Side-chain replacements in a minibinder against a bacterial peptidase-domain protein

The target is a bacterial Peptidase S24/S26A/S26B/S26C domain-containing protein.

Target sequence: MGWATGHIAKLKGGETVIFRPRGGSMTGKIESGQLCTVEPIADLSALNVGDIVLCKVNGNEYLHLVKAIQGQRFQIGNNRGFINGWIGPSAIYGICTRVEA

Starting binder, 86 residues: SIKEIKERIVEKLIKRVEELVKLANSGKISLDELDEKLFEFFEEVDKVMEARGDVNYFFAKAYEELGKTLSKEDFEEVKSVVAQFM

Modelled complex:
């Protein structure tokens, strides 16, 4: 059971989620405890490098950056220079559309 | 060397995690308490390692070593917390 399992279930059902992620891995873009809005993605082809996505990489849940796109492959990494890995579209569940206090 | 220092810190992290897991397995703390104590401990380590400029690779190494050291069941619980720092 992961920290985002409930959020992912809601996103798979088409529901937007709002929550406060913790930690420093996205410092500079999402500070720990900021309020994030994450929406289902209707069209994965609309994703761009720099988008922040709720996804799974190697069985772990992340709200992290799309670092690169090659066809239907998406490279995921944090905002401190670490690359989590490459994933396919089925492992991307939502896009962060708003970060606020 | 820097490599030896990082390995010693990883070893200390593993021992602390094993201590907390043992408390949960013996029923002295709940799973929710375990998760919060792990998070608090990793957050403290994160702040220290961020100041030293290698926080991400440290937690990647810690993740790997925890997976080798803990039982499959214990690692599944710990994994969900330590990965949040990667």
């Amino acid at each position: 059971m992961g920290w985002a399992t409930g959020h992912i279930a809601k996103l798979k059902g088409g529901e937007t989620v709002i929550f406060r992620p913790r930690g420093g891995s996205m410092t500079g873009k999402i500070e720990s405890g900021q309020l994030c809005t994450v929406e289902p993605i209707a069209d994965l082809s609309a994703l761009n490098v720099g988008d922040i996505v709720l996804c799974k990489v190697n069985g772990n849940e992340y709200l992290h950056l799309v670092k690169a796109i090659q066809g239907q492959r998406f490279q995921i990494g944090n905002n401190r220079g670490f690359i989590n890995g490459w994933i396919g579209p089925s492992a991307i569940y939502g896009i962060c559309t708003r970060v606020e206090a | 060397s820097i490599k030896e220092i990082k390995e010693r810190i990883v070893e200390k992290l593993i021992k602390r995690v094993e201590e907390l897991v043992k408390l949960a397995n013996s029923g002295k703390i709940s799973l929710d308490e375990l998760d919060e104590k792990l998070f608090e401990f990793f957050e403290e380590v994160d702040k220290v390692m961020e100041a030293r400029g290698d926080v991400n690779y440290f937690f990647a190494k810690a993740y790997e070593e925890l997976g080798k050291t803990l039982s499959k069941e214990d690692f599944e619980e710990v994994k969900s917390v330590v990965a949040q720092f990667m």

All structures and binding outcomes here come from computed models of the complex, not from measurement.

Step 1. One would expect N56V+A83G to bind far more weakly than the parent, the best design so far. In the parent, Asn56 on helix 3 hydrogen-bonds to the backbone of target Arg80 and rests on target Phe82, while Ala83 on helix 4 meets target Asn60. The variant has no reliable placement. Valine cannot make that hydrogen bond and glycine destabilizes helices, so either may be responsible.

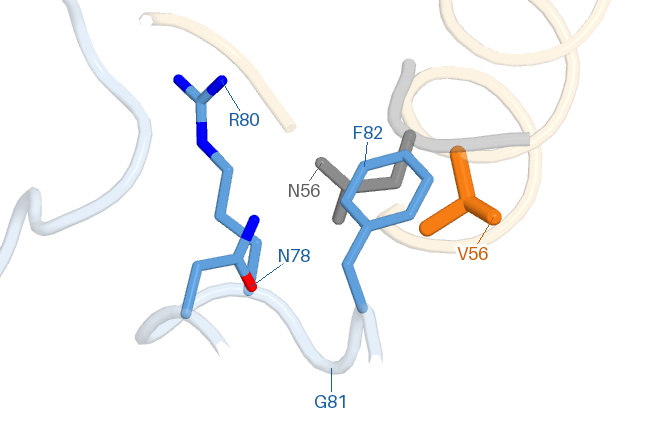
N56V near target Asn78, Arg80 and Phe82, with the old side chain gray, the new one orange and target residues blue. Only one of the repeated predictions is pictured each time, with dashes for its possible hydrogen bonds; the text follows the consensus of the predictions, so the two can differ.

Step 2. The predicted interaction of Y63L is much weaker than the parent's. Tyr63 on helix 3 hydrogen-bonds to target Asn60, whereas leucine makes no persistent contact. Binder Ala60 also leaves target Phe82, and new packing on target Gly23 and Tyr62 does not compensate. The position probably needs tyrosine's reach and hydroxyl.

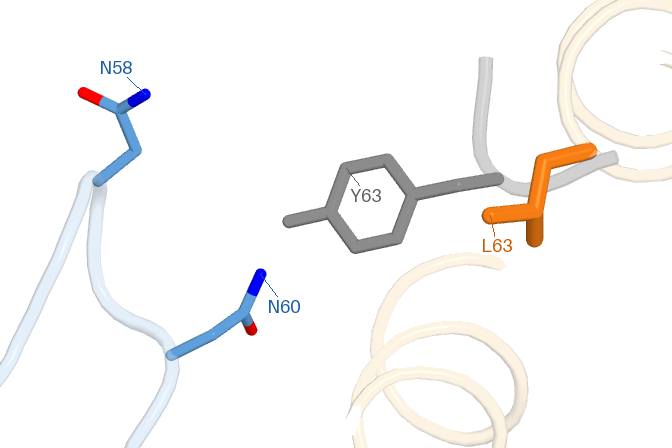
Y63L with target Asn58 and Asn60.

Step 3. Grafting F39Y+V55I onto the parent leaves its modelled grip about unchanged. Position 39 on helix 2 still lies against target Arg22, and position 55 on helix 3 against target Arg80. Binder Glu43 gains a salt bridge to Arg22 and binder Gln84 a hydrogen bond to target Trp3, but binder Phe85 loses its backbone bond to Arg80. The parent is kept.

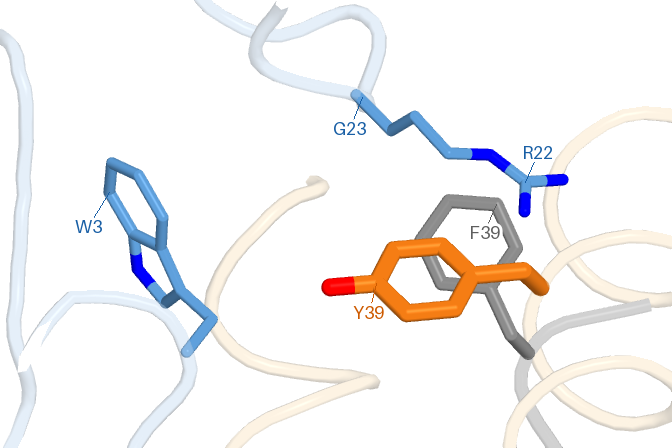
F39Y with target Trp3, Arg22 and Gly23.

Step 4. V55I+A60E is expected to bind more weakly than the parent. Both positions keep their target partners, Arg80 and Phe82 respectively, but binder Asn56 and Phe85 lose their hydrogen bonds to Arg80, and binder Met86 leaves Phe82. Since isoleucine was tolerated in step 3, the likelier cause is a larger, charged side chain against the aromatic ring, although A60E is not tested alone.

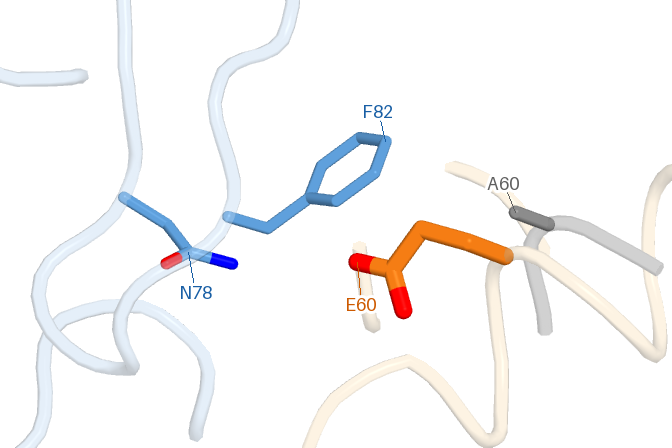
A60E with target Asn78 and Phe82.

Step 5. The E36Q+A83K interaction is predicted to lose much of the parent's strength, and no dependable binding pose emerges. Glutamine removes the charge with which Glu36 on helix 2 pairs with target Arg22. Lysine puts a long, charged chain where alanine fitted against target Asn60. The two effects cannot be separated.

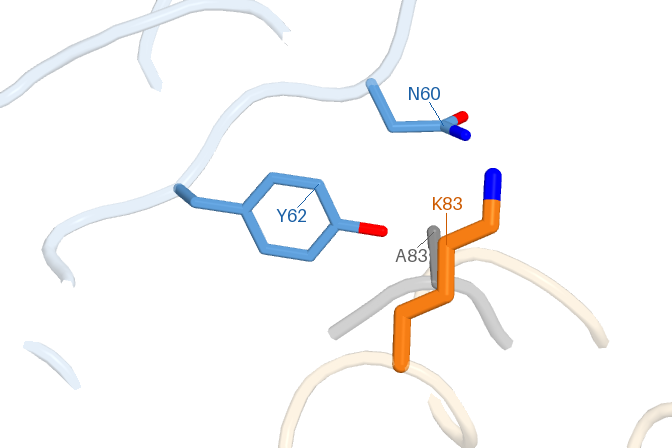
A83K with target Asn60 and Tyr62.

Step 6. Introducing K79S+M86L loosens the parent's predicted grip. Position 79 on helix 4 only grazes target Asn60, before and after. At the binder's C-terminus, leucine preserves methionine's packing on target Phe82 and its backbone hydrogen bonds to target Asn78 and Asn84. Binder Glu50 even gains a salt bridge to target Arg80, so the contacts do not explain the decline.

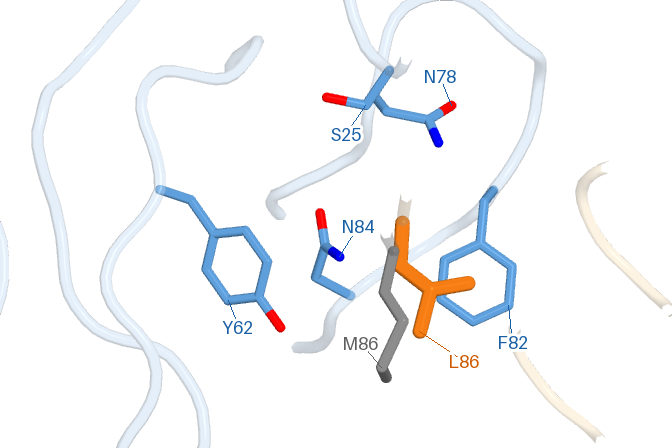
M86L with target Tyr62, Asn78, Phe82 and Asn84.

Step 7. One would expect M86E to bind far more weakly than the parent. The model cannot place this variant with confidence. Glutamate could in principle make the same backbone bonds as Met86, which suggests that the difficulty is a charged side chain where methionine offered a nonpolar surface to target Phe82.

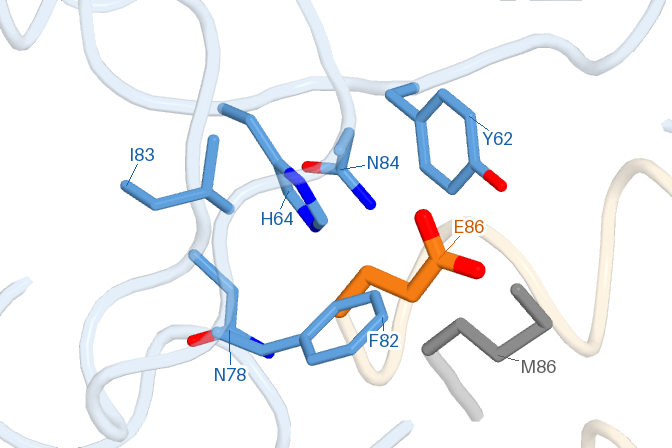
M86E laid onto the parent's pose, with target Tyr62, His64, Asn78, Phe82 and Asn84.

Step 8. The modelled interaction of F39M+E43W gains strength over the parent's. Met39 packs against target Arg22 as phenylalanine did. Glu43, a helical turn away, had no lasting contact, but tryptophan hydrogen-bonds to the Arg22 backbone and covers target Gly23, Gly24 and Ser32. Glycines leave the backbone exposed, which plausibly suits a flat ring. Binder Asp35 and Glu50 also form salt bridges to target Arg22 and Arg80, respectively. Neither replacement is isolated, and both enter the new parent.

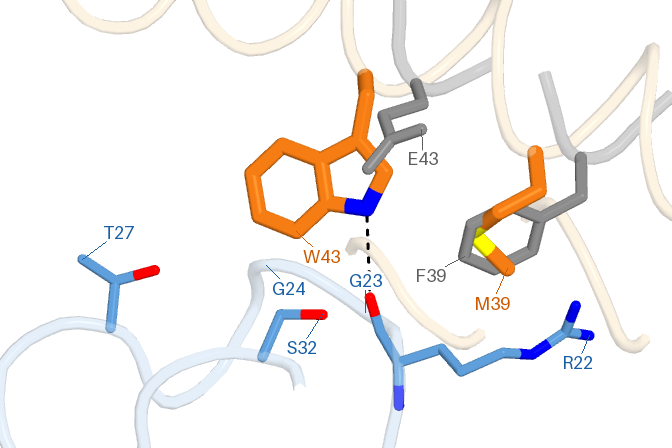
E43W and F39M with target Arg22, Gly23, Gly24 and Ser32.

Step 9. Grafting S80I+Q84E onto helix 4 loosens the computed grip. Ser80 only brushed the target, while isoleucine reaches target Gly2. Gln84 lay on target Trp3 and made backbone-to-backbone bonds with target Gly24 and Ser25. Glutamate keeps Trp3 and pairs with target Arg22, but those backbone bonds disappear, as does the bridge from binder Glu50 to target Arg80. The new contacts apparently do not repay these losses.

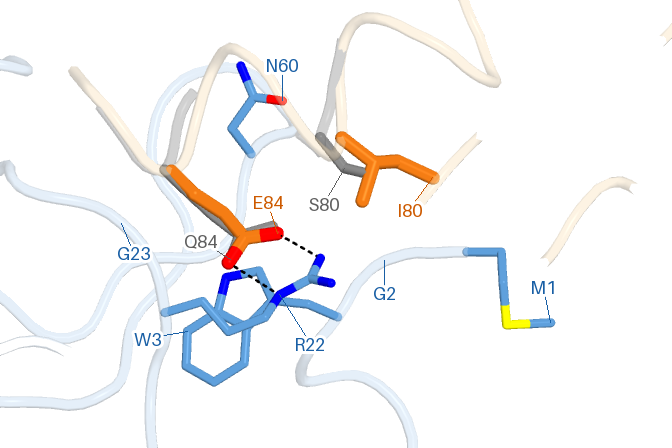
Q84E and S80I with target Gly2, Trp3, Arg22 and Asn60.

Step 10. Y63K+M86S is expected to bind much more weakly than the parent. Lysine makes only glancing contact with target Asn60, where tyrosine hydrogen-bonded. Serine keeps the terminal backbone bonds but no longer covers target Phe82. Binder Trp43 and Phe85 also lose their hydrogen bonds to the target. Both positions proved sensitive earlier, so both may contribute.

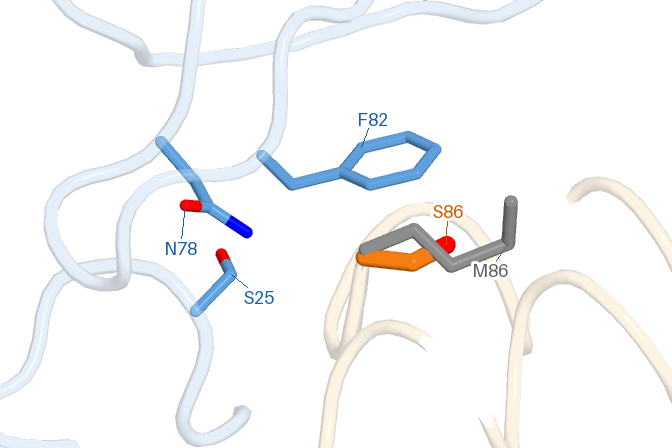
M86S with target Ser25, Asn78 and Phe82.

Step 11. The A83V interaction is predicted to gain strength over the parent's. Alanine and valine touch the same target residues, Asn60 and Tyr62, both on strands. Valine's two extra methyl groups probably fill the space more fully without adding charge. A83V is carried forward.

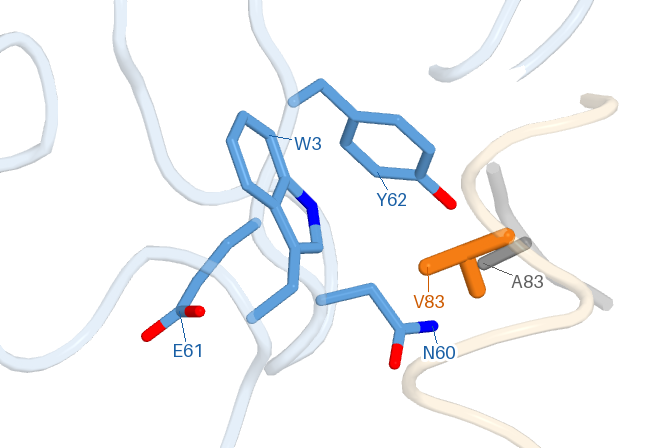
A83V with target Trp3, Asn60 and Tyr62.

Step 12. Adding G67R+K79R greatly loosens the parent's modelled grip. Position 67 on helix 3 has no stable target contact as glycine or arginine. Binder Arg79 hydrogen-bonds to target Asn60, which lysine only skimmed. Elsewhere, binder Arg52 meets target Arg80, and binder Ala60 separates from target Phe82, suggesting a shifted fit.

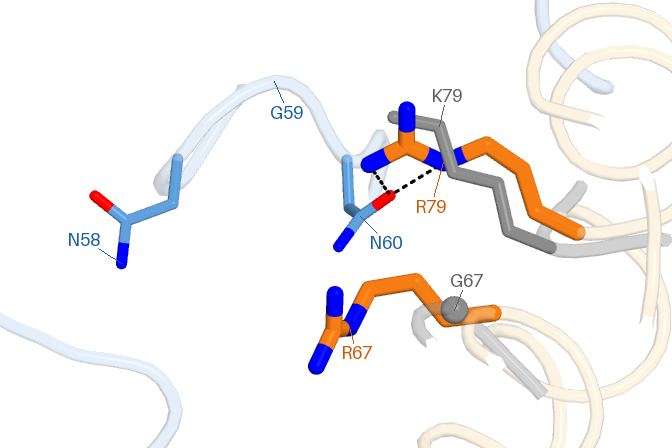
K79R and G67R with target Asn58, Gly59 and Asn60.

Step 13. One would expect K79R alone to bind about as tightly as the parent, which is retained. Arginine turns lysine's marginal contacts into hydrogen bonds with target Asn60 and the backbone of target Gly59, perhaps too exposed to water to add much. This implicates G67R in step 12, where its bulk may disturb the binder's own helix packing.

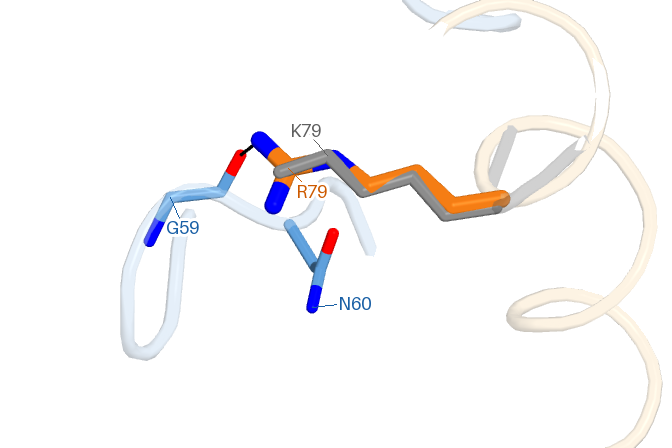
K79R with target Gly59 and Asn60.

Step 14. The predicted F85H+M86F interaction falls far below the parent's, with no well-defined pose. Phe85 normally lies over target Gly23 and Gly24 and bonds through its backbone to target Arg80. Histidine is smaller and more polar, while phenylalanine at 86 is bulkier and stiffer than methionine. Either could unseat the C-terminus.

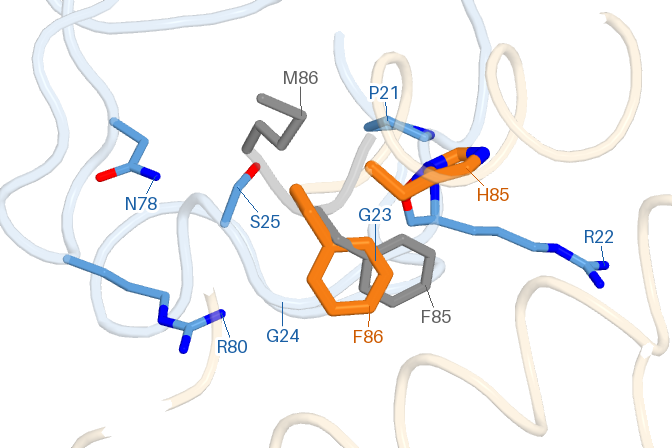
M86F and F85H with target Gly23, Gly24, Asn78 and Arg80.

Step 15. Grafting D35E onto the parent sharply loosens its predicted grip. Asp35 on helix 2 by now only grazes target Arg22, and glutamate makes no sustained contact. Binder Asn56 loses a hydrogen bond to target Asn78, and binder Ala60 leaves target Phe82. The local contacts do not explain why one added methylene has so large an effect.

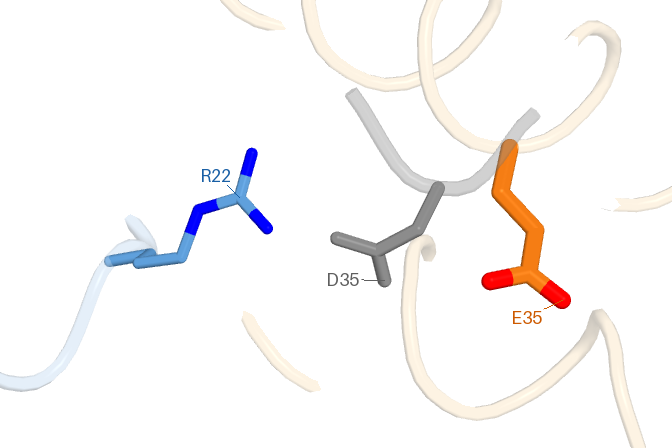
D35E with target Arg22.

Step 16. W43E+V55A is expected to bind far more weakly than the parent. Glu43 forms a salt bridge with target Arg22 but gives up tryptophan's hydrogen bond and broad packing. Ala55 still touches target Arg80. Binder Ala60, Tyr63 and Gln84 also lose contacts with target Phe82, Asn60 and Gly24, respectively. The loss cannot be assigned to the tryptophan alone.

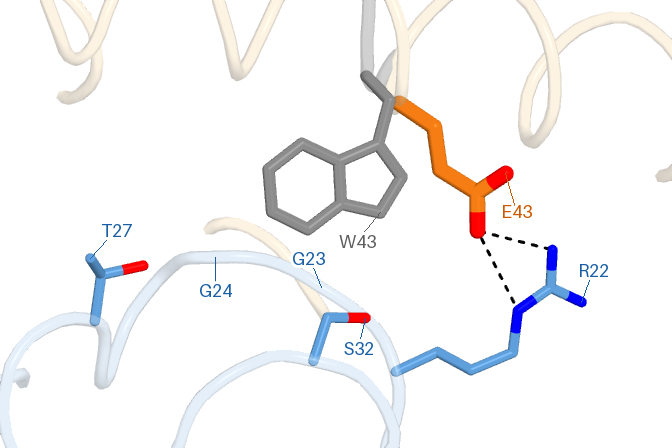
W43E with target Arg22, Gly23, Gly24 and Ser32.

Step 17. The T69K interaction keeps roughly the parent's computed strength. Neither threonine nor lysine at this helix 3 position steadily engages the target, consistent with a site outside the interface. The parent is kept.

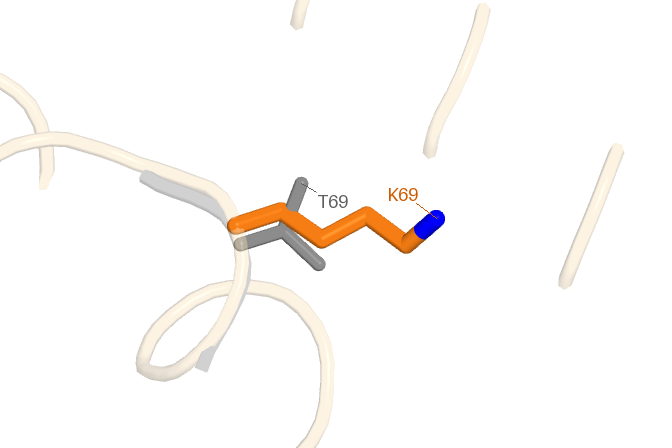
T69K, with no target residue close enough to be drawn.

Step 18. Introducing V55A alone greatly loosens the modelled grip. Alanine still meets target Arg80, but binder Ala60 leaves target Phe82, and binder Gln84 and Phe85 lose backbone bonds to target Ser25 and Arg80, respectively. Valine's bulk may hold the surrounding interface in position. V55A could therefore account for much of the loss in step 16.

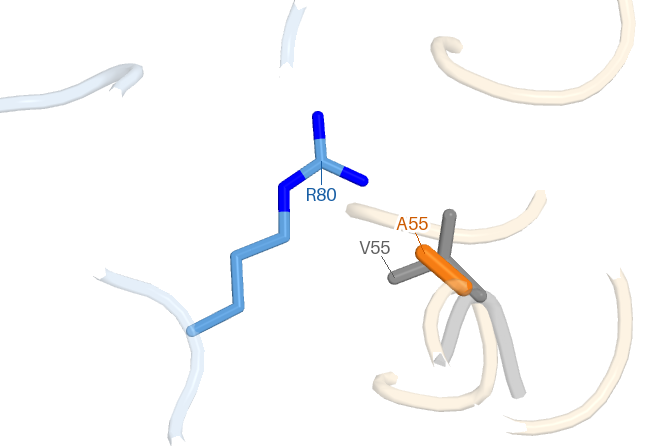
V55A with target Arg80.

The best design carries F39M+E43W+A83V. It has a confidently modelled interface and is predicted to bind far better than the starting design.

Final binder: SIKEIKERIVEKLIKRVEELVKLANSGKISLDELDEKLMEFFWEVDKVMEARGDVNYFFAKAYEELGKTLSKEDFEEVKSVVVQFM

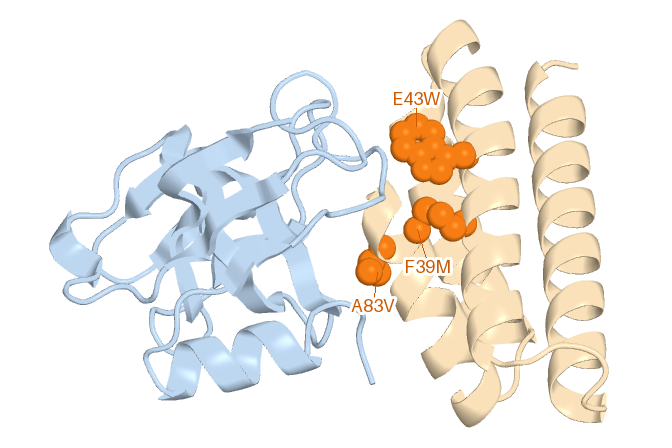
The final complex, with the target pale blue, the binder pale orange and side chains that differ from the start as orange spheres.

The predictions favor a binder that covers three neighboring patches. On the target's Arg22 to Ser25 loop, they favor flat aromatic side chains over the glycines, supplied by binder Trp43 and Phe85, with Met39 against Arg22 and Gln84 bonding backbone to backbone. Around target Asn78, Arg80 and Phe82, they favor an acid at binder position 46, a branched nonpolar residue at 55, a hydrogen-bonding asparagine at 56, a small alanine at 60 and a flexible, nonpolar methionine at 86. At target Asn60 and Tyr62, they favor tyrosine at binder position 63 and valine at 83.

The models argue against shrinking binder Val55, replacing Tyr63, putting charge against target Phe82, placing a bulky arginine at binder position 67 or lengthening binder Asp35. Additional salt bridges and hydrogen bonds do not by themselves improve predicted binding. Several of the largest predicted losses coincide with binder Ala60 leaving target Phe82, so the predictions favor preserving that close packing and the C-terminal backbone bonds over adding polar contacts at the edge.